# Reading a nanobody interface with a HicA toxin

The target was a HicA-family addiction module toxin from Caldithrix sp. RBG_13_44_9, and the binder was a 119-residue nanobody, numbered sequentially along its chain rather than by an antibody scheme.

Target sequence: MSGRATIDLKVVRKKLRKLGFEEFKGAKHEKWKHPDGRIVMLSRGNQDVGPTLLKSICSQAIIDVHTFLKT

Starting nanobody: QVQLAETGGGLVQPGGARTLSCAASESVSNLFSMGWYRQAPGKPRELVAEIDKDGDAAYGDSLKGRFTISRDNAANTVNLQMNNLAPEDTALYYCNALLLSGGIFREYWGQGTQVTVSS

Here is the predicted structure of the unmutated complex.
């Protein structure tokens, strides 16, 4: 999905599951936890993810954006 | 490394009240949130309440109305006031802190404090 300005939050969730993250429900955020201790926080909803938010998600997941998009 | 110390657990009668406190070992400028989770035997750990650095609080779905979280910034402490306690509130209560540094979240847990509501 190279070159897209936004991606669907449902797609982000699917990629996180493929990367080994498991969803834990939080009050204000979805908390996605990996067994190795990595944590990704998502706002609840089905909003599109723009470039700035995507960078934040990838930073939290400790993965470069290109690799995340190919996942 | 931040350490979290819970206090205030113990035995309480049904309908009673209790306040749990959690103190952080040091002031935490990169704090994202602090909160409380609980775990009863044979059940998964569940969110009770959390409060972010701006003082906004959120509660687990089954607990709203009876429990109140607050933060005392001067004391690096969060408090959980529990009212109208019932036997189903019996659990080990854990303090949790979430810190954000360099775009990476780190999670810290206390050892837990037991709250037992006699039937």
């Amino acid at each position: 999905m190279s070159g897209r300005a936004t991606i669907d939050l449902k797609v982000v969730r699917k990629k996180l599951r493929k990367l080994g993250f498991e969803e834990f429900k939080g009050a204000k955020h979805e908390k996605w936890k990996h067994p190795d201790g990595r944590i990704v926080m998502l706002s609840r909803g089905n909003q599109d993810v723009g470039p700035t938010l995507l960078k934040s998600i990838c930073s939290q997941a400790i993965i470069d954006v290109h690799t995340f998009l190919k996942t | 490394q931040v350490q979290l110390a819970e206090t205030g657990g113990g035995l309480v009668q049904p309908g009673g009240a209790r306040t749990l406190s959690c103190a952080a070992s040091e002031s935490v400028s990169n704090l994202f949130s602090m909160g409380w989770y609980r775990q009863a035997p044979g059940k998964p750990r569940e969110l009770v309440a959390e409060i972010d650095k701006d003082g906004d609080a959120a509660y687990g779905d089954s607990l709203k109305g009876r429990f109140t979280i607050s933060r005392d910034n001067a004391a690096n402490t969060v408090n959980l006031q529990m009212n109208n306690l019932a036997p189903e509130d019996t659990a080990l209560y854990y303090c949790n802190a979430l810190l954000l540094s360099g775009g990476i979240f780190r999670e810290y847990w206390g050892q837990g404090t037991q709250v037992t509501v006699s039937s």

All structures were computed, and so was every judgment that a mutation strengthened, weakened or preserved binding.

In the starting model, the binder's CDR3 lay across the target's I39, M41, Q60 and I62, using L98, I104 and F105. Binder G103 made a backbone hydrogen bond with target Q60, and binder E107 paired with target K33. Elsewhere, binder L47 and A58 rested on target A27, binder D52 formed a salt bridge with target K28, binder F32 met target H29, and binder Y37 hydrogen-bonded to target K31.

Each variant was built from, and compared with, the best design so far, called the incumbent.

## 1. F105->N

Binding with F105->N was predicted to worsen. The CDR3 phenylalanine had lain against the target's I39, M41 and Q60. Asparagine instead hydrogen-bonded to Q60 and the I39 backbone, which apparently did not make up for removing a ring from this largely nonpolar patch.

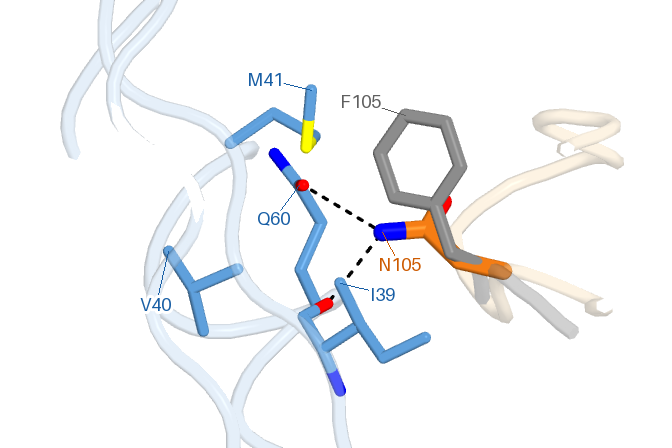
F105->N beside target I39, M41 and Q60, with the old side chain gray, the new one orange and target residues blue. Only one of the repeated predictions is pictured each time, with dashes for its possible hydrogen bonds; some don't hold up in repeat predictions, and the text doesn't count them.

## 2. G102->P and F105->Y

What G102->P and F105->Y produced in CDR3 was weaker predicted binding. Tyrosine kept the ring's contacts with target I39, M41 and Q60, while proline lost glycine's faint touch on target S59. A stiffened loop or the added hydroxyl could have been responsible, but neither mutation was tested alone.

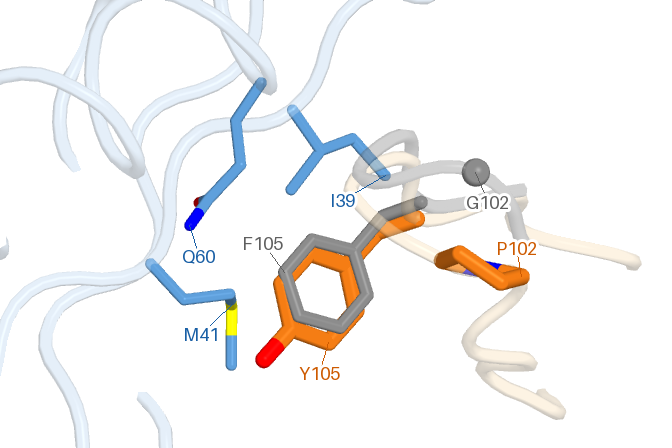
F105->Y and G102->P, with target I39, M41 and Q60.

## 3. A57->T and A58->V

With A57->T and A58->V in CDR2, binding was likely to be better. Alanine 58 had reached only target A27, whereas valine covered the loop residues K25, G26 and A27, and binder L47 also gained contact with K25. Threonine 57 merely grazed A27. The contacts suggested a snugger fit from valine, though credit belonged to the pair. Both were carried forward.

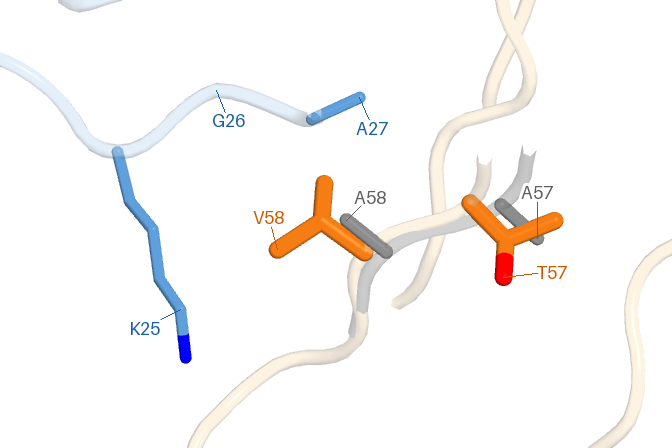
A58->V and A57->T near target K25, G26 and A27, with the old binder laid onto the new pose.

## 4. D52->E

For predicted binding, D52->E was beneficial. In the incumbent, this CDR2 aspartate only brushed target A27 and K28. Glutamate, one methylene longer, rested against both and hydrogen-bonded to the K28 and H29 backbone and to the H29 side chain. The extra reach probably let its carboxylate anchor the loop. Binder D56 traded its salt bridge with K28 for simple packing, and E52 joined the incumbent.

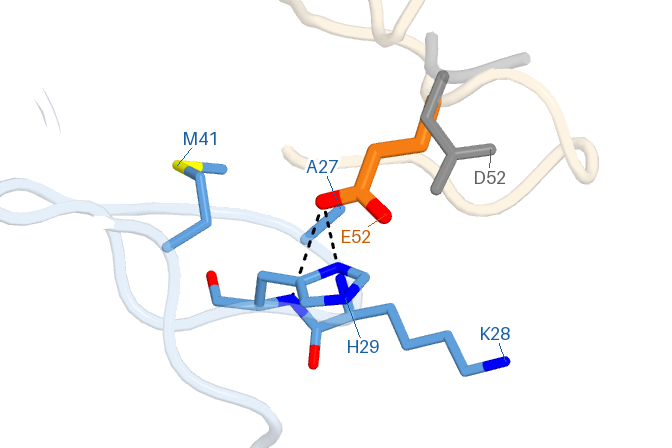
D52->E beside target A27, K28 and H29.

## 5. F105->N

Binding with F105->N, now on the updated incumbent, was predicted to worsen sharply. Asparagine hydrogen-bonded to target Q60 and the I39 backbone and still touched I39, but no longer covered M41. Binder L100 picked up M41, while binder G103 lost its backbone bond to Q60. Polar contacts again seemed a poor substitute for the ring.

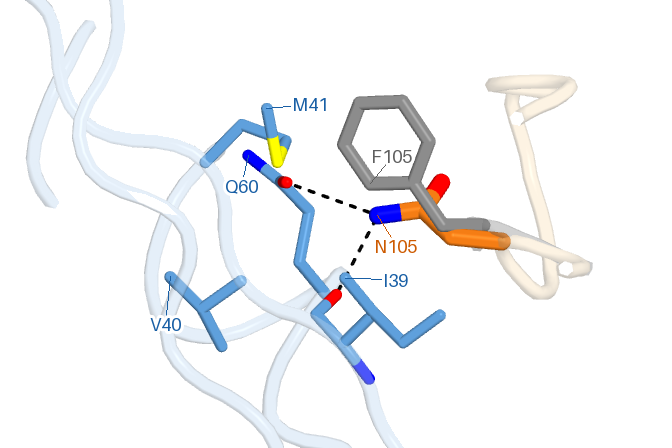
F105->N with target I39, M41 and Q60.

## 6. D56->E and G103->S

What D56->E and G103->S produced was weaker modelled binding. In CDR2, glutamate leaned on target K28 just as aspartate had. In CDR3, serine touched target S59 but lacked glycine's backbone bond to Q60, and binder E107 came away from target I39. The loop may have needed glycine's flexibility, although the two effects were not separated.

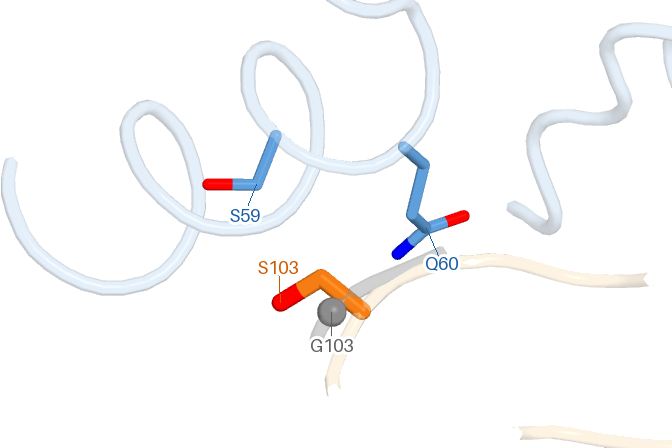
G103->S beside target S59 and Q60.

## 7. E52->L

With E52->L, binding was likely to be much poorer. Leucine stayed against target K28 but could form none of glutamate's hydrogen bonds. Binder L47, V58 and Y59 all lost their hold on target K25, the last a backbone hydrogen bond. Although binder D56 regained its salt bridge with K28, the loop as a whole appeared less well seated.

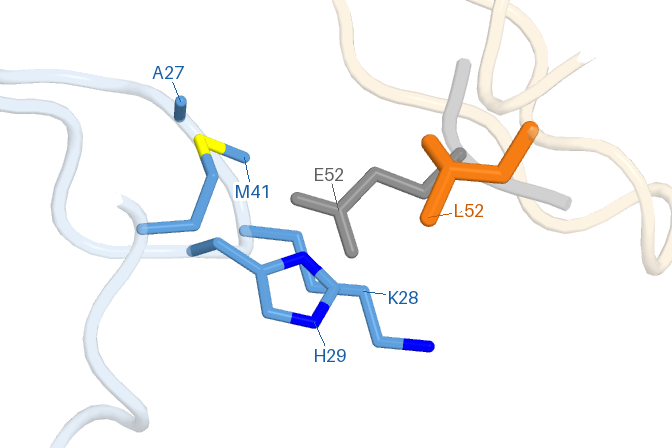
E52->L with target A27, K28 and H29.

## 8. V58->F and I104->N

For predicted binding, V58->F together with I104->N was very harmful. Phenylalanine kept target G26 and A27 but lost K25, as did binder L47 and Y59. Asparagine only skimmed target S59, Q60 and I62, where isoleucine had made nonpolar contact with I62. Both ends of the interface were disturbed, so the loss could not be assigned to either mutation.

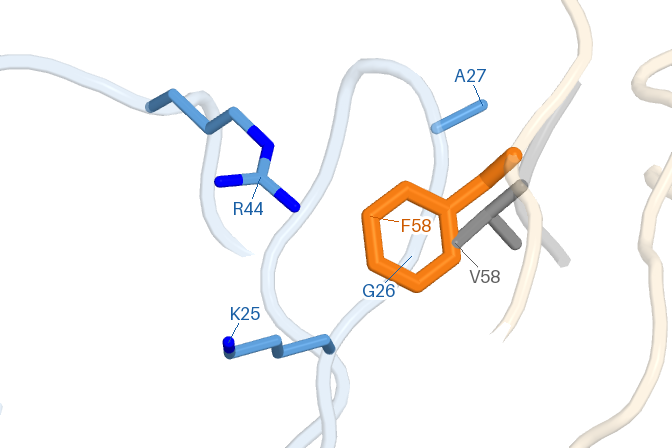
V58->F near target K25, G26 and A27.

## 9. E50->L and E52->H

Binding with E50->L and E52->H was predicted to worsen greatly. These CDR2 glutamates had supplied a salt bridge to target K31 and the hydrogen bonds to target K28 and H29, respectively. The variant could not be placed reliably on the target, so its new contacts were unknown. Removing both acids opposite a lysine-rich surface was a plausible cause.

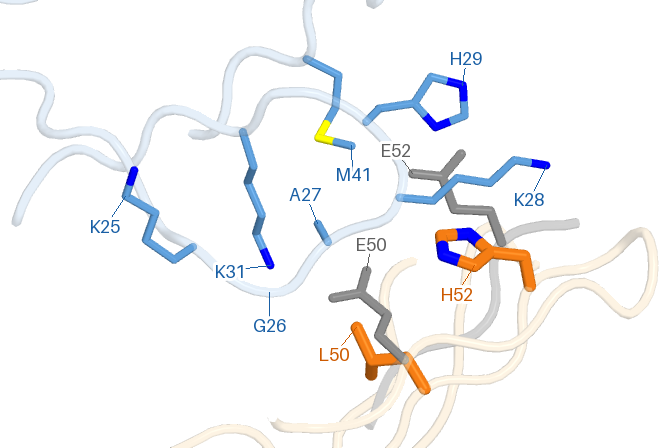
E52->H and E50->L, with target K28, H29 and K31.

## 10. E52->D and V58->L

What E52->D and V58->L produced was weaker predicted binding. Aspartate lost the hydrogen bonds and hardly reached target A27 and K28. Leucine still covered target K25 to A27, but binder L47 and Y59 let go of K25. The shorter acid fitted the lesson of variant 4, while leucine's own share remained uncertain.

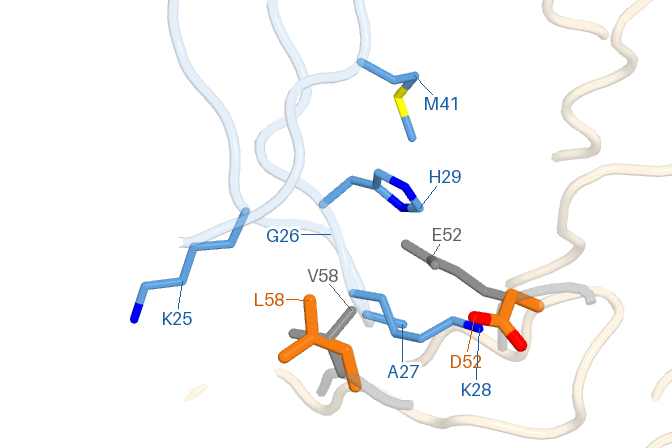
V58->L and E52->D along target K25 to H29.

## 11. V58->I

With V58->I, binding was likely to be poorer. Isoleucine met the same target residues as valine, K25, G26 and A27, yet binder G103 lost its backbone bond to target Q60 across the interface. The extra carbon may have nudged the whole pose; the local contacts did not explain the result.

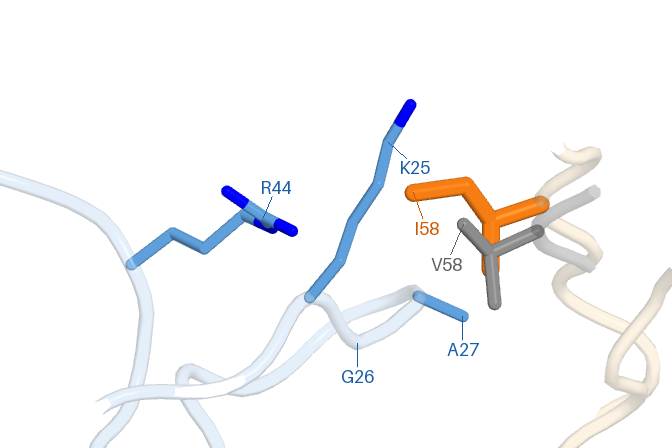
V58->I beside target K25, G26 and A27.

## 12. F32->Q

For predicted binding, F32->Q was very harmful. In the incumbent, this CDR1 ring lay against target H29 and M41, and glutamine scarcely met either. A flat, nonpolar face probably suited the histidine ring and methionine better than a flexible amide did. A new backbone hydrogen bond from binder G103 to target S59 did not compensate.

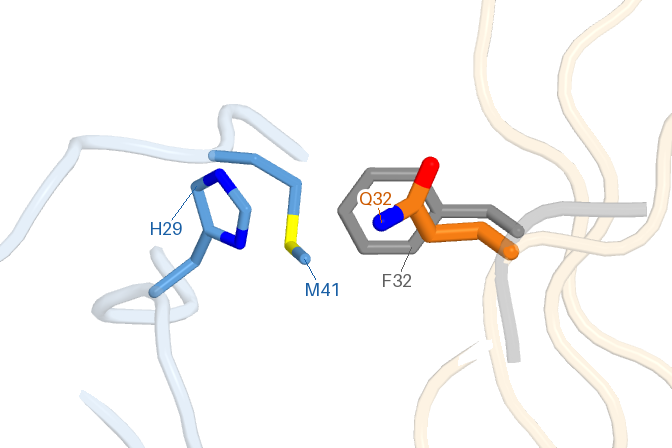
F32->Q with target H29 and M41.

## 13. E52->D and S101->A

Binding with E52->D and S101->A was predicted to worsen. CDR3 position 101 had no lasting target contact as either residue. Aspartate again gave up the hydrogen bonds to target K28 and H29, while binder D56 returned to a salt bridge with K28. Given variant 4, the shortened acid was the likelier cause.

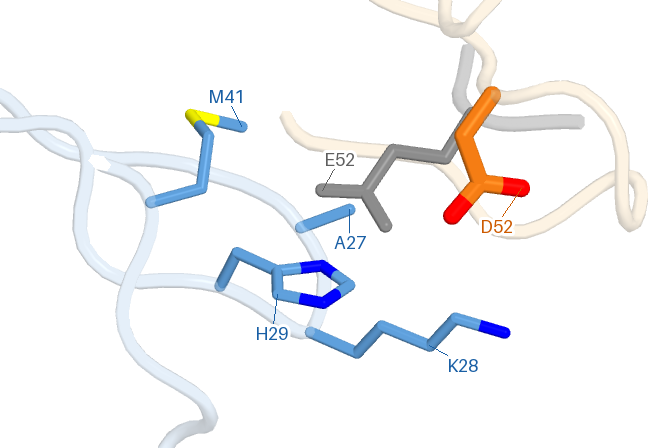
E52->D beside target A27, K28 and H29.

## 14. V58->R

What V58->R produced was far weaker predicted binding. Arginine still lay along target K25 to A27, but brought a positive charge close to target K25 and R44. Binder L47 and Y59 lost K25, and binder G103 lost its bond to target Q60. Repulsion probably compounded the difficulty of fitting anything larger than valine here.

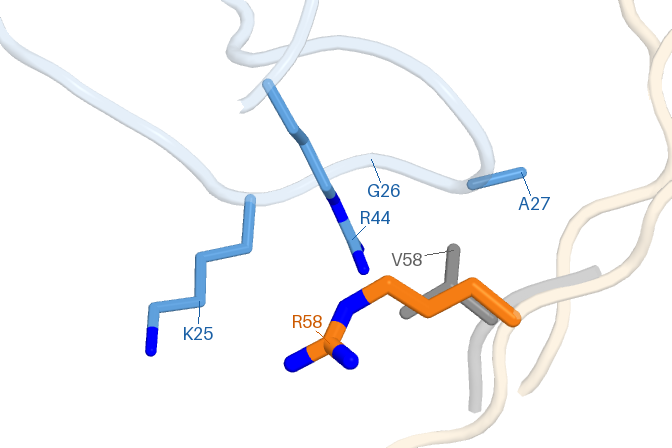
V58->R near target K25, G26, A27 and R44.

## 15. E50->Q

With E50->Q, binding was likely to be much poorer. Glutamine is nearly the same shape as glutamate and still hydrogen-bonded to target K31, but the salt bridge was gone. This near-isosteric swap suggested that the negative charge itself mattered.

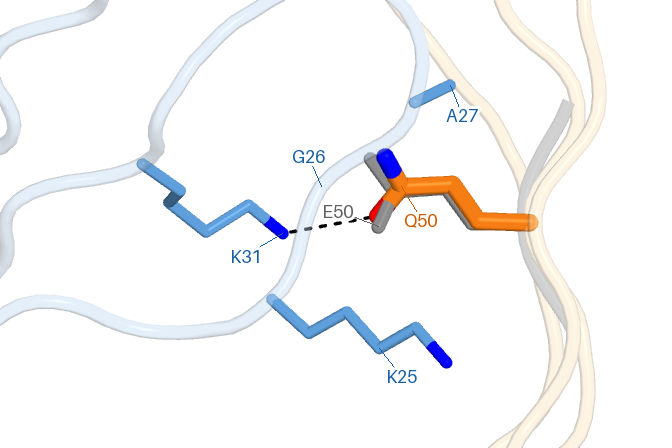
E50->Q beside target K31.

## 16. E52->I

For predicted binding, E52->I was very harmful. Like leucine, isoleucine retained only the contact with target K28, and binder L47, V58 and Y59 released target K25. Two differently branched hydrocarbons had behaved alike, pointing to the missing carboxylate and its hydrogen bonds.

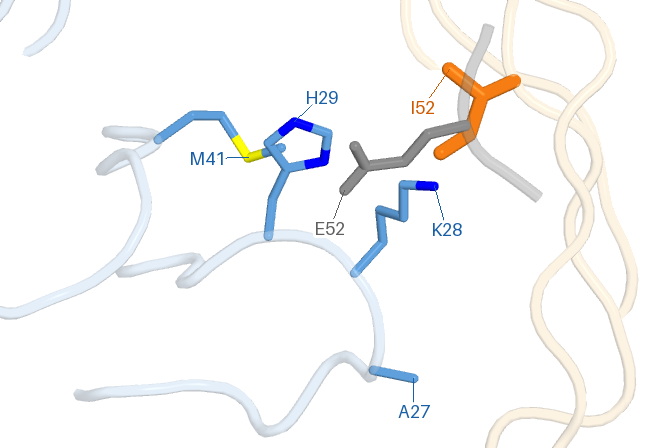
E52->I with target A27, K28 and H29.

## 17. L98->G

Binding with L98->G was predicted to hold roughly level, and the incumbent stayed. Glycine gave up this CDR3 leucine's contact with target M41. Binder L100 took up contact with target Q60 as F105 lost it, and binder G103 bonded to target S59. With binder F32 and F105 still covering M41, the leucine may have been redundant.

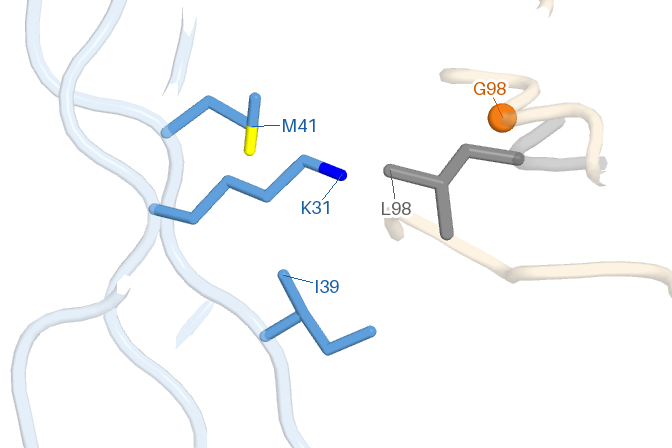
L98->G near target K31, I39 and M41.

## 18. S29->A

What S29->A produced was tighter predicted binding, and it was kept. Neither serine nor alanine at this CDR1 position made steady contact with the target. Binder G103 gained a backbone hydrogen bond to target S59, but so had several weaker variants. The contacts therefore did not explain the gain, which may have come indirectly through loop shape.

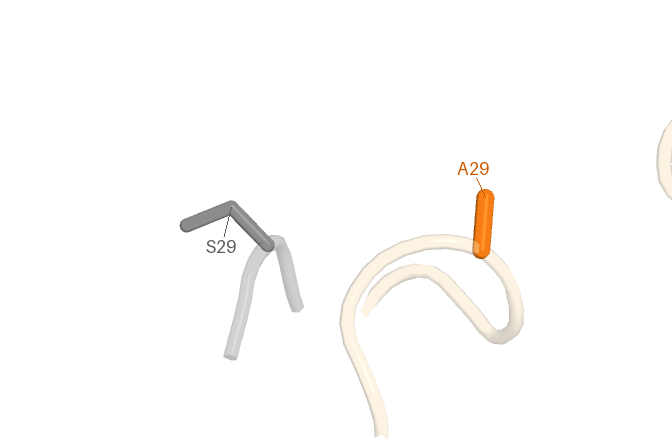
S29->A, with the old binder laid onto the new pose and no target residue near enough to draw.

## What the target favored

The best design came from variant 18 and carried S29->A, D52->E, A57->T and A58->V. Its interface was modelled with confidence, and its predicted binding was far better than that of the start.

Final nanobody: QVQLAETGGGLVQPGGARTLSCAASESVANLFSMGWYRQAPGKPRELVAEIEKDGDTVYGDSLKGRFTISRDNAANTVNLQMNNLAPEDTALYYCNALLLSGGIFREYWGQGTQVTVSS

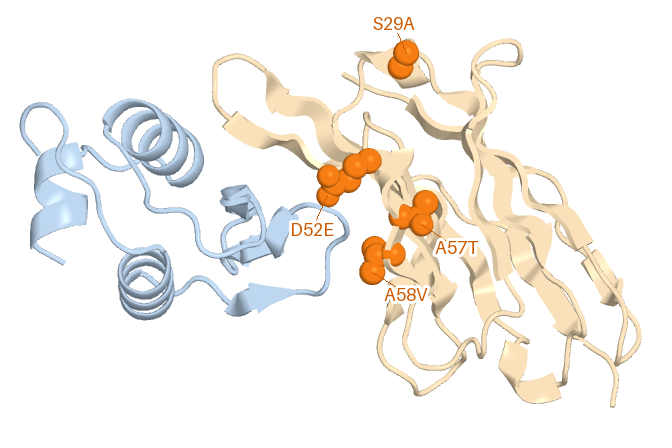
The final complex, with the target pale blue, the binder pale orange and side chains that differ from the start as orange spheres.

The predictions favored well-placed acids opposite the target's basic surface. Binder position 50 needed a negative charge for target K31, and position 52 did best with glutamate, long enough to hydrogen-bond to target K28 and H29. Binder D54, D61 and E107 added salt bridges to target K28, K25 and K33, respectively, though these were never varied. Against target K25 to A27, compact valine was the preferred residue at binder position 58.

The predictions also favored aromatic cover of the nonpolar patch: binder F32 on target H29 and M41, and binder F105 on target I39, M41 and Q60. Binder L98 appeared dispensable. Paired mutations gave more tentative support to keeping binder G103 for its backbone bond to target Q60, and I104 for target I62.

The changes to avoid in the binder, by these predictions, were amides in place of either ring, loss of the charge at 50, a shorter or nonpolar side chain at 52, and extra bulk or positive charge at 58.